# Shaping a minibinder against a four-helix bundle

The target, a Flavobacteriaceae four-helix bundle protein or one domain of it: MKNIKYDIEHRLIQFSIDIIKLCQKTNKNFASEHLIKQIIRPSTSSALNYGEAQSAESTRDFQHKMKICLKELRETSVNLKIQKVIQNISDTLALERLIKENNELIAIFVSSIRTSKSKNNKV

The starting 65-residue binder: MKPLSKEDIFEIQALRVQVAAIEDKLYDYAMSGDGPAGNLTDEQLKSLVEEEIRKQRRINRLLNQ

The predicted pose of the binder on its target:
Amino acid sequence: MKNIKYDIEHRLIQFSIDIIKLCQKTNKNFASEHLIKQIIRPSTSSALNYGEAQSAESTRDFQHKMKICLKELRETSVNLKIQKVIQNISDTLALERLIKENNELIAIFVSSIRTSKSKNNKV
Amino acid sequence: MKPLSKEDIFEIQALRVQVAAIEDKLYDYAMSGDGPAGNLTDEQLKSLVEEEIRKQRRINRLLNQ
């Protein structure tokens, strides 16, 4: 059991679960149904692509998969911010916690991609 | 060109149906109006998410072989 694998992969899976649980606490109307439908796939897709990055065949493949994860996390972040603005979620503490976790995950992926580029760019 | 076998095409199609069914279950849970409903436990939610990831990974491997 390795801390690095459990830290990120487990965080992404748990993040997806927490998103789905937060959505159960939304006001149900046409706008919320659209936002909920649009957030489930990117939240699970980020965990998928992170797992595939761990098995990447090259540094370019790794960077590509990590950039997909980053894209999915940013899509999730936008969705949560929209749900915040329209006051779709009554549990505001849970919403703010997930926005913060989303931002922390984004920062991890930005840093990992930057580090990968530095190793490739060494003279 | 990377032609898929008929068996691979069938497996991908079946997996996509199964992934869609899992996403429908997750959506139905998210849309349930029962508040802290006990329809799915945290462990059941985790199992569904992990199952979707495994199936999508299998699809990706079939498409990239």

The site is mostly helical. The binder's first helix covers target Ile20, Ile36 and Ile40, bordered by polar residues such as Gln24 and Lys37. Its second helix runs from target Lys21 and Ile17 past Thr44 and Leu48 to Glu52.

All structures and effects here are computer predictions, with no laboratory measurement behind them. Each round changes several binder residues in the baseline, the best design so far.

## Round 1

Leu26Ile, Tyr27Ile, Ile53Glu and Asn60Arg together are expected to hurt. The new arginine forms a salt bridge with target Glu52 and a hydrogen bond to Asn49. However, binder Tyr27 lay against target Ile36, Lys37 and Ile40, whereas isoleucine only grazes Ile40. Losing the ring's broad surface may outweigh the added polar contacts. The starting design remains the baseline.

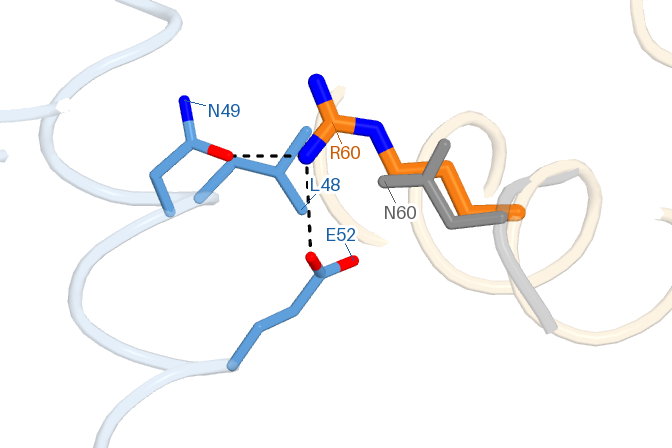
Asn60Arg near target Leu48, Asn49 and Glu52, with the old side chain gray, the new one orange and target residues blue. These views use one predicted model apiece and draw its polar contacts as dashes; the discussion ignores those that don't recur across predictions.

## Round 2

The combination of Glu23Leu, Ala37Leu, Ile53Val and Arg57Met is predicted to destabilize the complex and is dropped. Valine keeps isoleucine's contact with target Leu48, and methionine settles against Leu48 and Gly51, which arginine only brushed. Neither new leucine engages the target firmly. These contacts offer no clear explanation for the decline.

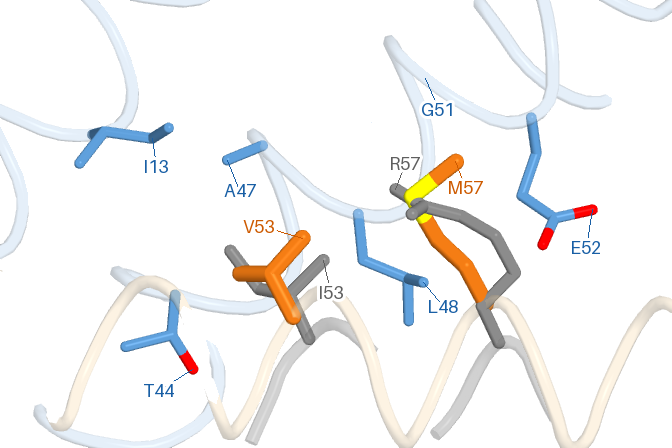
Ile53Val and Arg57Met beside target Ala47, Leu48 and Gly51.

## Round 3

Tyr29Phe, Ala37Gly, Glu50Val and Ile53Leu are expected to hurt, so the baseline stands. Phenylalanine still covers target Ile20, Lys21 and Gln24 but lacks the hydroxyl that bonded to Gln24. Binder Ala30 also loses its backbone hydrogen bond to that residue. Looser anchoring here may contribute, even though the new leucine adds target Ile13 and Ala47 to its contacts.

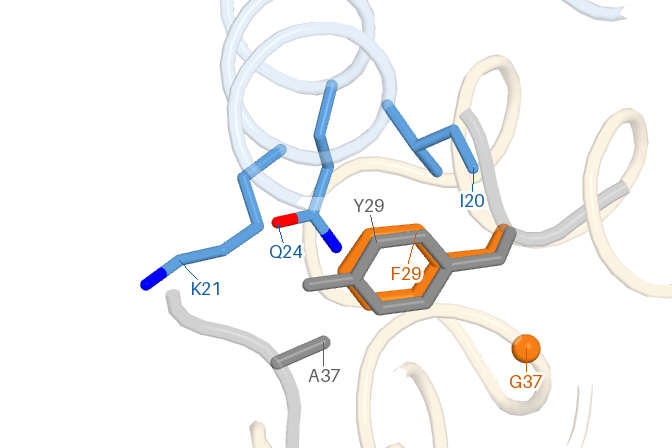
Tyr29Phe and Ala37Gly, with target Ile20, Lys21 and Gln24.

## Round 4

With Phe10Ala, Leu26Met, Asn39Lys and Glu52Asp, predicted stability is about the same. Methionine rests on target Ile20 and Ile40 as leucine did, a conservative exchange on a hydrophobic surface. The shorter aspartate gains a hydrogen bond to target Thr44, while binder positions 10 and 39 make no lasting contact. Nothing is carried forward.

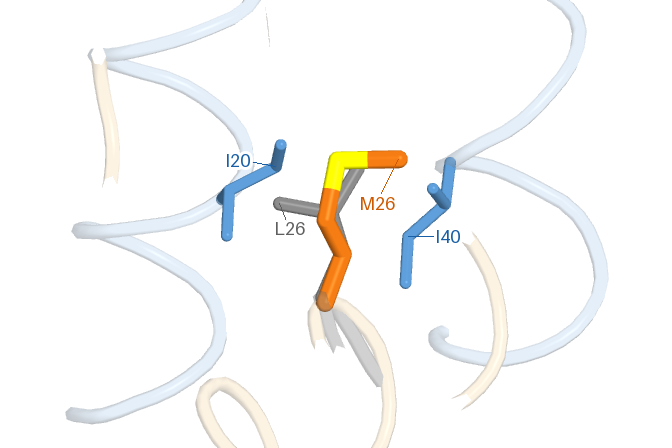
Leu26Met against target Ile20 and Ile40.

## Round 5

Leu26Asn, Tyr27Asn, Met31Phe and Leu45Ile are predicted to destabilize the complex severely and are discarded. No reliable bound arrangement emerges, so only the old contacts can guide us. Binder Leu26 and Tyr27 covered target Ile20, Ile36 and Ile40 between them, and small polar asparagines are probably poor substitutes on such a nonpolar patch.

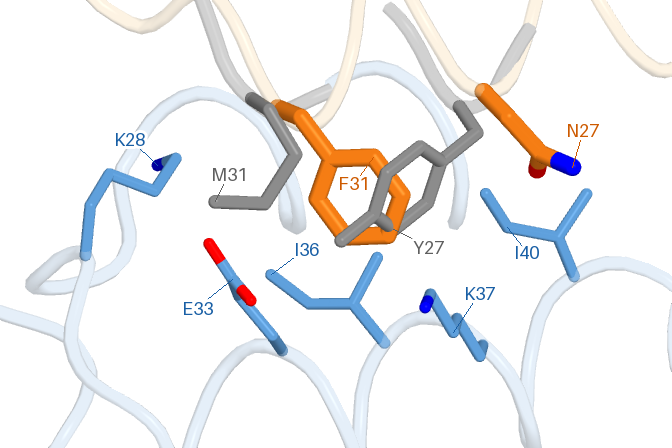
Met31Phe and Tyr27Asn, with target Lys28, Glu33, Ile36, Lys37 and Ile40.

## Round 6

Next come Leu26Trp, Tyr27Asn and Ser32Ala, which are expected to hurt. Tryptophan retains target Ile20 and Ile40 and extends to Thr44. Asparagine, though, keeps only a faint touch on Ile40, and alanine cannot make serine's hydrogen bond to target Gln24. Extra bulk at binder position 26 apparently cannot offset these losses, and the baseline stays.

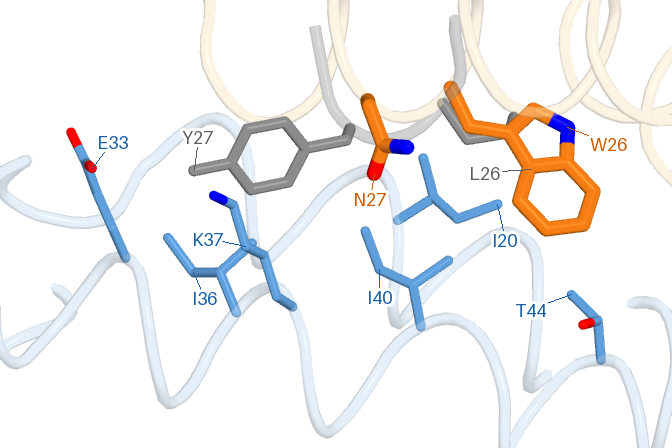
Leu26Trp and Tyr27Asn among target Ile20, Ile36, Lys37, Ile40 and Thr44.

## Round 7

Leu26Met, Tyr27Phe and Gln56Arg are predicted to stabilize the complex, and this becomes the baseline. Phenylalanine preserves the ring's contacts with target Ile36, Lys37 and Ile40 and adds Glu33. Where glutamine simply leaned on target Leu48, the longer arginine also hydrogen-bonds to Thr44 and Ser45 and lies against Arg41, despite their like charges.

Methionine keeps leucine's partners and was part of the neutral fourth round. The other two changes are therefore likelier contributors, though their effects cannot be separated.

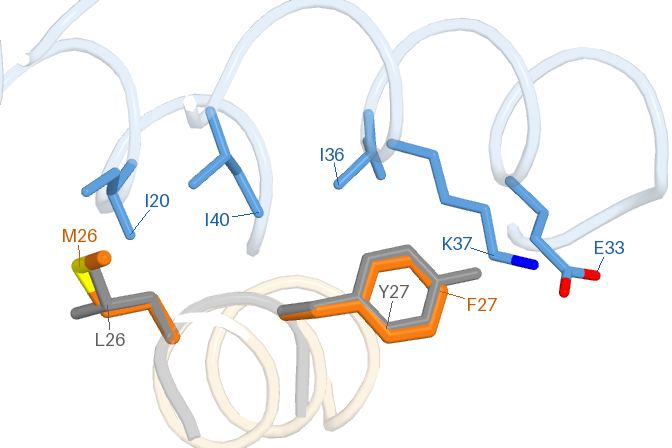
Tyr27Phe and Leu26Met against target Ile20, Glu33, Ile36, Lys37 and Ile40.

## Round 8

Glu23Asp, Asn39Ser, Lys46Trp and Asn60Tyr are expected to hurt and are not kept. Aspartate preserves a salt bridge with target Arg41. Tryptophan spreads from target Ile17 onto His10, Ile13 and Gln14, while tyrosine trades a hydrogen bond with target Glu52 for one with Lys65. Meanwhile, binder Leu45 and Val49 slip off target Ile20 and Ile17, respectively. The large rings may disturb how the second helix sits.

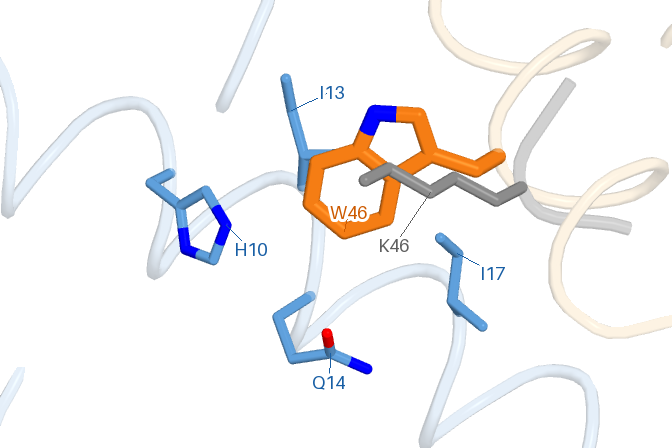
Lys46Trp beside target His10, Ile13, Gln14 and Ile17.

## Round 9

Strong destabilization is predicted for Glu23Asp, Ala30Pro, Asp42Glu and Arg56Glu, leaving the baseline in place. The model finds no trustworthy placement for the binder. Proline lacks a backbone amide hydrogen and could distort the first helix where alanine sat near target Ile20, Gln24 and Ile36. Glutamate also removes the arginine that bonded to target Thr44 and Ser45. Either could matter.

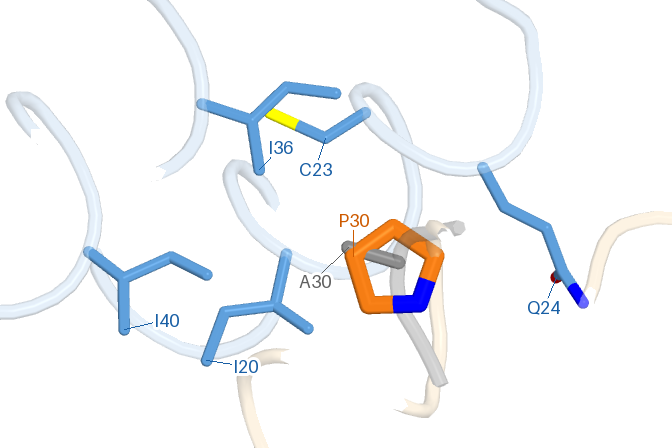
Ala30Pro near target Ile20, Cys23, Gln24, Ile36 and Ile40.

## Round 10

Phe10Ala, Glu23Phe, Lys46Arg and Glu52Asp are expected to help, and all four enter the baseline. Binder position 23 exchanges its salt bridge with target Arg41 for ring packing against Lys37 and Ile40, plausibly enlarging the hydrophobic interface. Arginine keeps lysine's contact with target Ile17 and adds a hydrogen bond to Gln14. Elsewhere, binder Ala30 regains its backbone bond with target Gln24, and binder Arg57 bonds to the backbone of target Leu48.

The alanine and aspartate appeared in the neutral fourth round, which points toward the other pair without proving either.

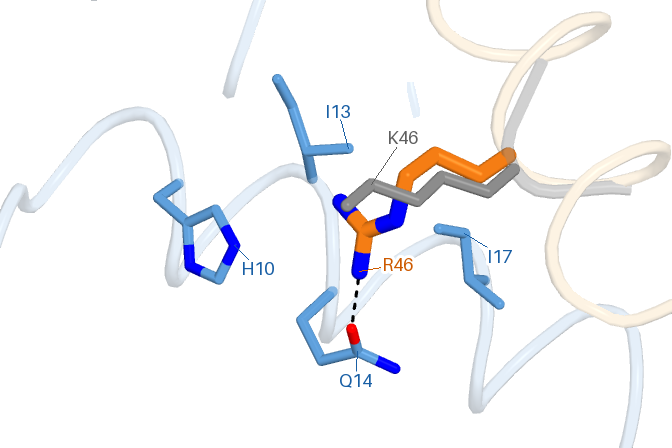
Lys46Arg beside target His10, Ile13, Gln14 and Ile17.

## Round 11

Together, Tyr29Trp, Ser32Asn, Arg56Lys and Arg57Lys are predicted to destabilize the complex, and none is retained. Binder positions 29, 30 and 32 all lose hydrogen bonds to target Gln24. Both lysines still touch target Leu48, but they lose the arginines' bonds to Thr44, Ser45 and the backbone of Ala47 and Leu48. Charge is conserved, which suggests that arginine's reach and multiple hydrogen-bond donors matter here.

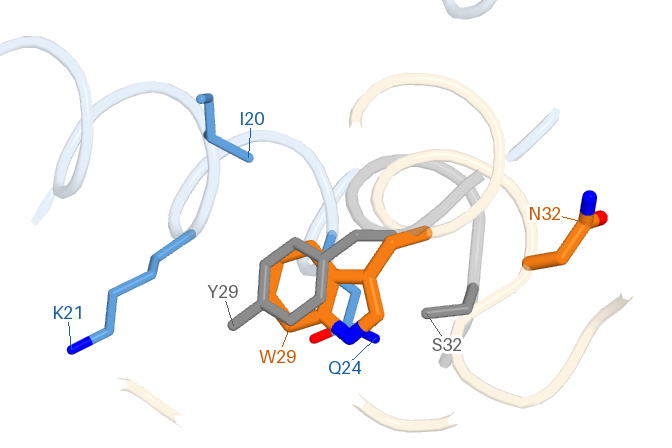
Tyr29Trp and Ser32Asn near target Ile20, Lys21 and Gln24.

## Round 12

Ser32Gln, Val49Trp, Arg56Gln and Arg57His are expected to hurt greatly. Valine touched target Ile17, and tryptophan adds Ser16, Ile20, Ile40 and Thr44. Yet binder Met26 leaves target Ile40 and binder Leu45 leaves Ile20, suggesting that the ring crowds its neighbors. Both arginines' bonds around target Thr44 to Leu48 also vanish, as does binder Arg57's salt bridge with target Glu9, although histidine bonds to target Glu52. The baseline holds.

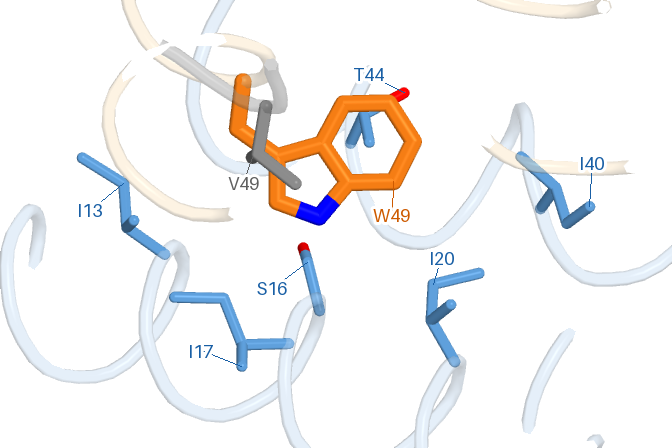
Val49Trp among target Ser16, Ile17, Ile20, Ile40 and Thr44.

## Round 13

Lys25Gln, Ser32Gly, Gly38Ala and Asn39Lys are predicted to stabilize the complex, giving a new baseline. The contacts do not explain why. Binder positions 25 and 39 stay clear of the target, position 38 still only skims target Gln24, and positions 29 and 32 lose side-chain hydrogen bonds to it. Three changes lie in the binder's loop, so a more favorable loop shape is one possibility.

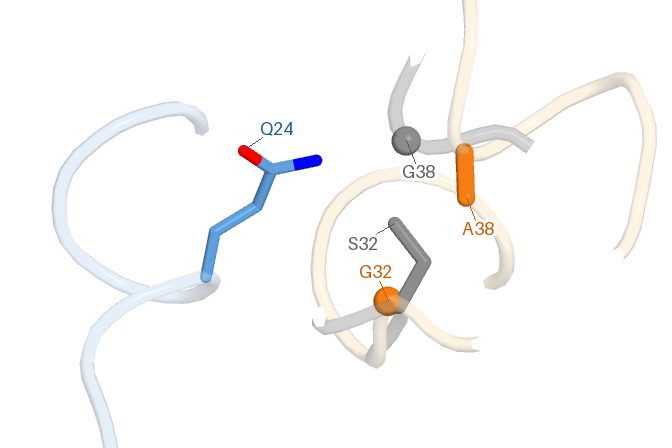
Gly38Ala and Ser32Gly near target Gln24.

## Round 14

Phe27Leu, Tyr29Leu, Arg46Ala and Asn60Gln are expected to hurt badly and are set aside. Each reduces contact. Leucine at binder position 27 gives up target Glu33 and Ile36, and at position 29 it no longer packs against target Lys21 and Gln24. Alanine loses the bond to target Gln14 and hardly reaches Ile17, while glutamine loses the bond to target Glu52. The leucines are hydrophobic but probably cannot match the rings' coverage.

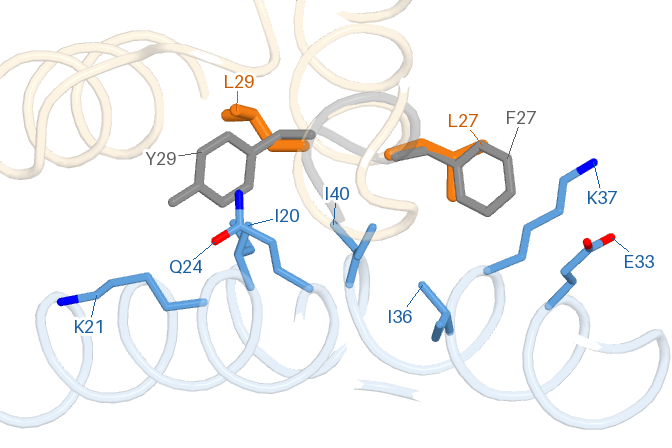
Phe27Leu and Tyr29Leu, with target Ile20, Lys21, Gln24, Glu33, Ile36, Lys37 and Ile40.

## Round 15

Tyr29Trp, Val49Arg, Ile53Gln and Arg56Glu are predicted to destabilize the complex sharply, so the baseline is unchanged. No dependable structure of the complex results. Binder Val49 and Ile53 faced target Ile17 and Leu48, where charged or polar replacements would probably be costly to bury. Glutamate again displaces the arginine that bonded to target Thr44 and Ser45.

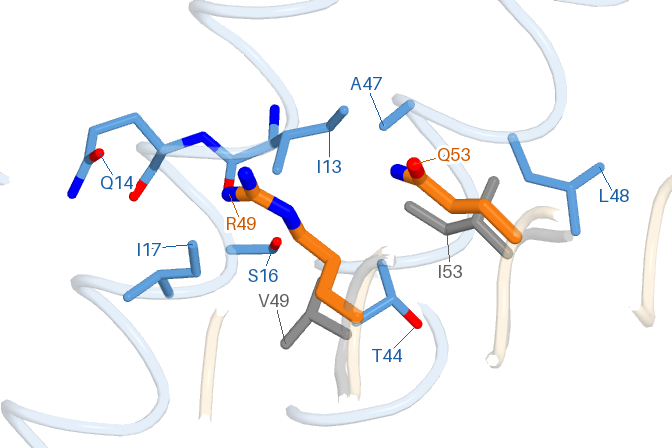
Val49Arg and Ile53Gln, laid onto the earlier design's pose, near target Ile13, Ile17, Thr44 and Leu48.

## Round 16

Met31Glu, Arg46Leu and Arg56Met are expected to hurt substantially and are not adopted. Methionine at binder position 31 rested on target Lys28, Glu33 and Ile36. Glutamate makes a backbone hydrogen bond to Lys28 but loses that packing and brings a negative charge close to Glu33. Both arginine replacements keep their nonpolar contacts while losing hydrogen bonds to target Gln14, Thr44 and Ser45. Packing alone seems insufficient there, though the charge repulsion may also contribute.

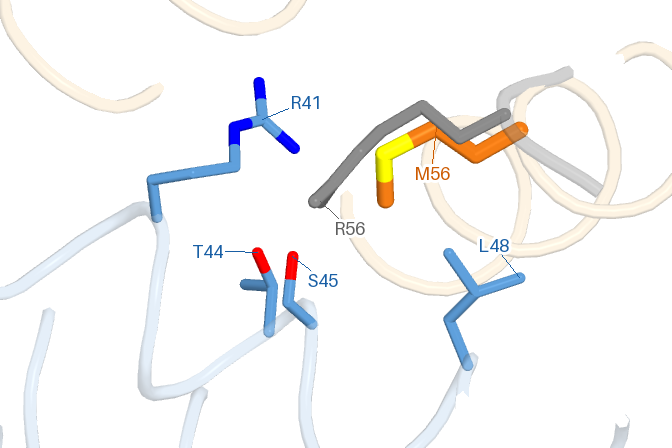
Arg56Met beside target Arg41, Thr44, Ser45 and Leu48.

## The resulting design

The best design comes from round 13 and includes the changes from rounds 7 and 10. It is predicted to form a far more stable complex than the start, with a confidently modelled interface.

Its sequence: MKPLSKEDIAEIQALRVQVAAIFDQMFDYAMGGDGPAAKLTDEQLRSLVEEDIRKRRRINRLLNQ

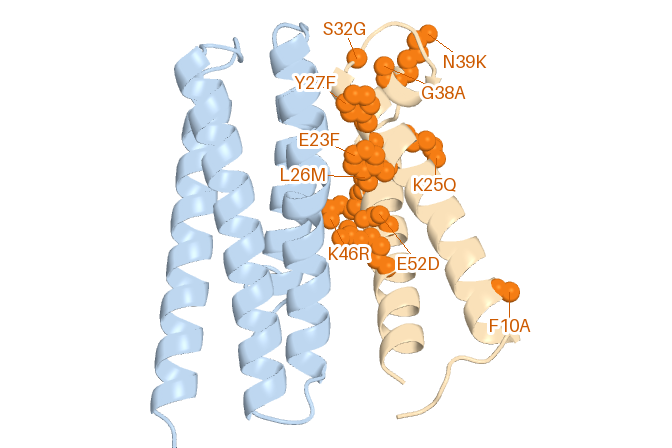
The whole final complex, with the target pale blue, the binder pale orange and side chains that differ from the start as orange spheres.

## What this target wants

Because changes came in groups, these preferences are inferences. On the binder's first helix, the predictions favor hydrophobic coverage of target Ile20, Ile36, Lys37 and Ile40, supplied by binder Phe23, Met26, Phe27 and Met31. Leucine also serves at position 26, but every variant without a ring at 27 is predicted to be less stable. Binder Tyr29 and Ala30 complete this region with backbone hydrogen bonds to target Gln24.

On the second helix, they favor modest aliphatic side chains at binder positions 45, 49 and 53, facing target Ile17, Ile20 and Leu48. Arginines pair packing with hydrogen bonding: binder Arg46 reaches target Gln14, Arg56 reaches Thr44 and Ser45, and Arg57 reaches Glu9 and the backbone of Ala47 and Leu48. At the ends, binder Asp42 pairs with target Lys21, and binder Asn60 with target Glu52.

The predictions argue against polar residues over the isoleucine patch, proline at binder position 30, negative charge at 31, tryptophan at 46 or 49, and replacing Arg56. They also caution against adding contacts at the expense of those already in place.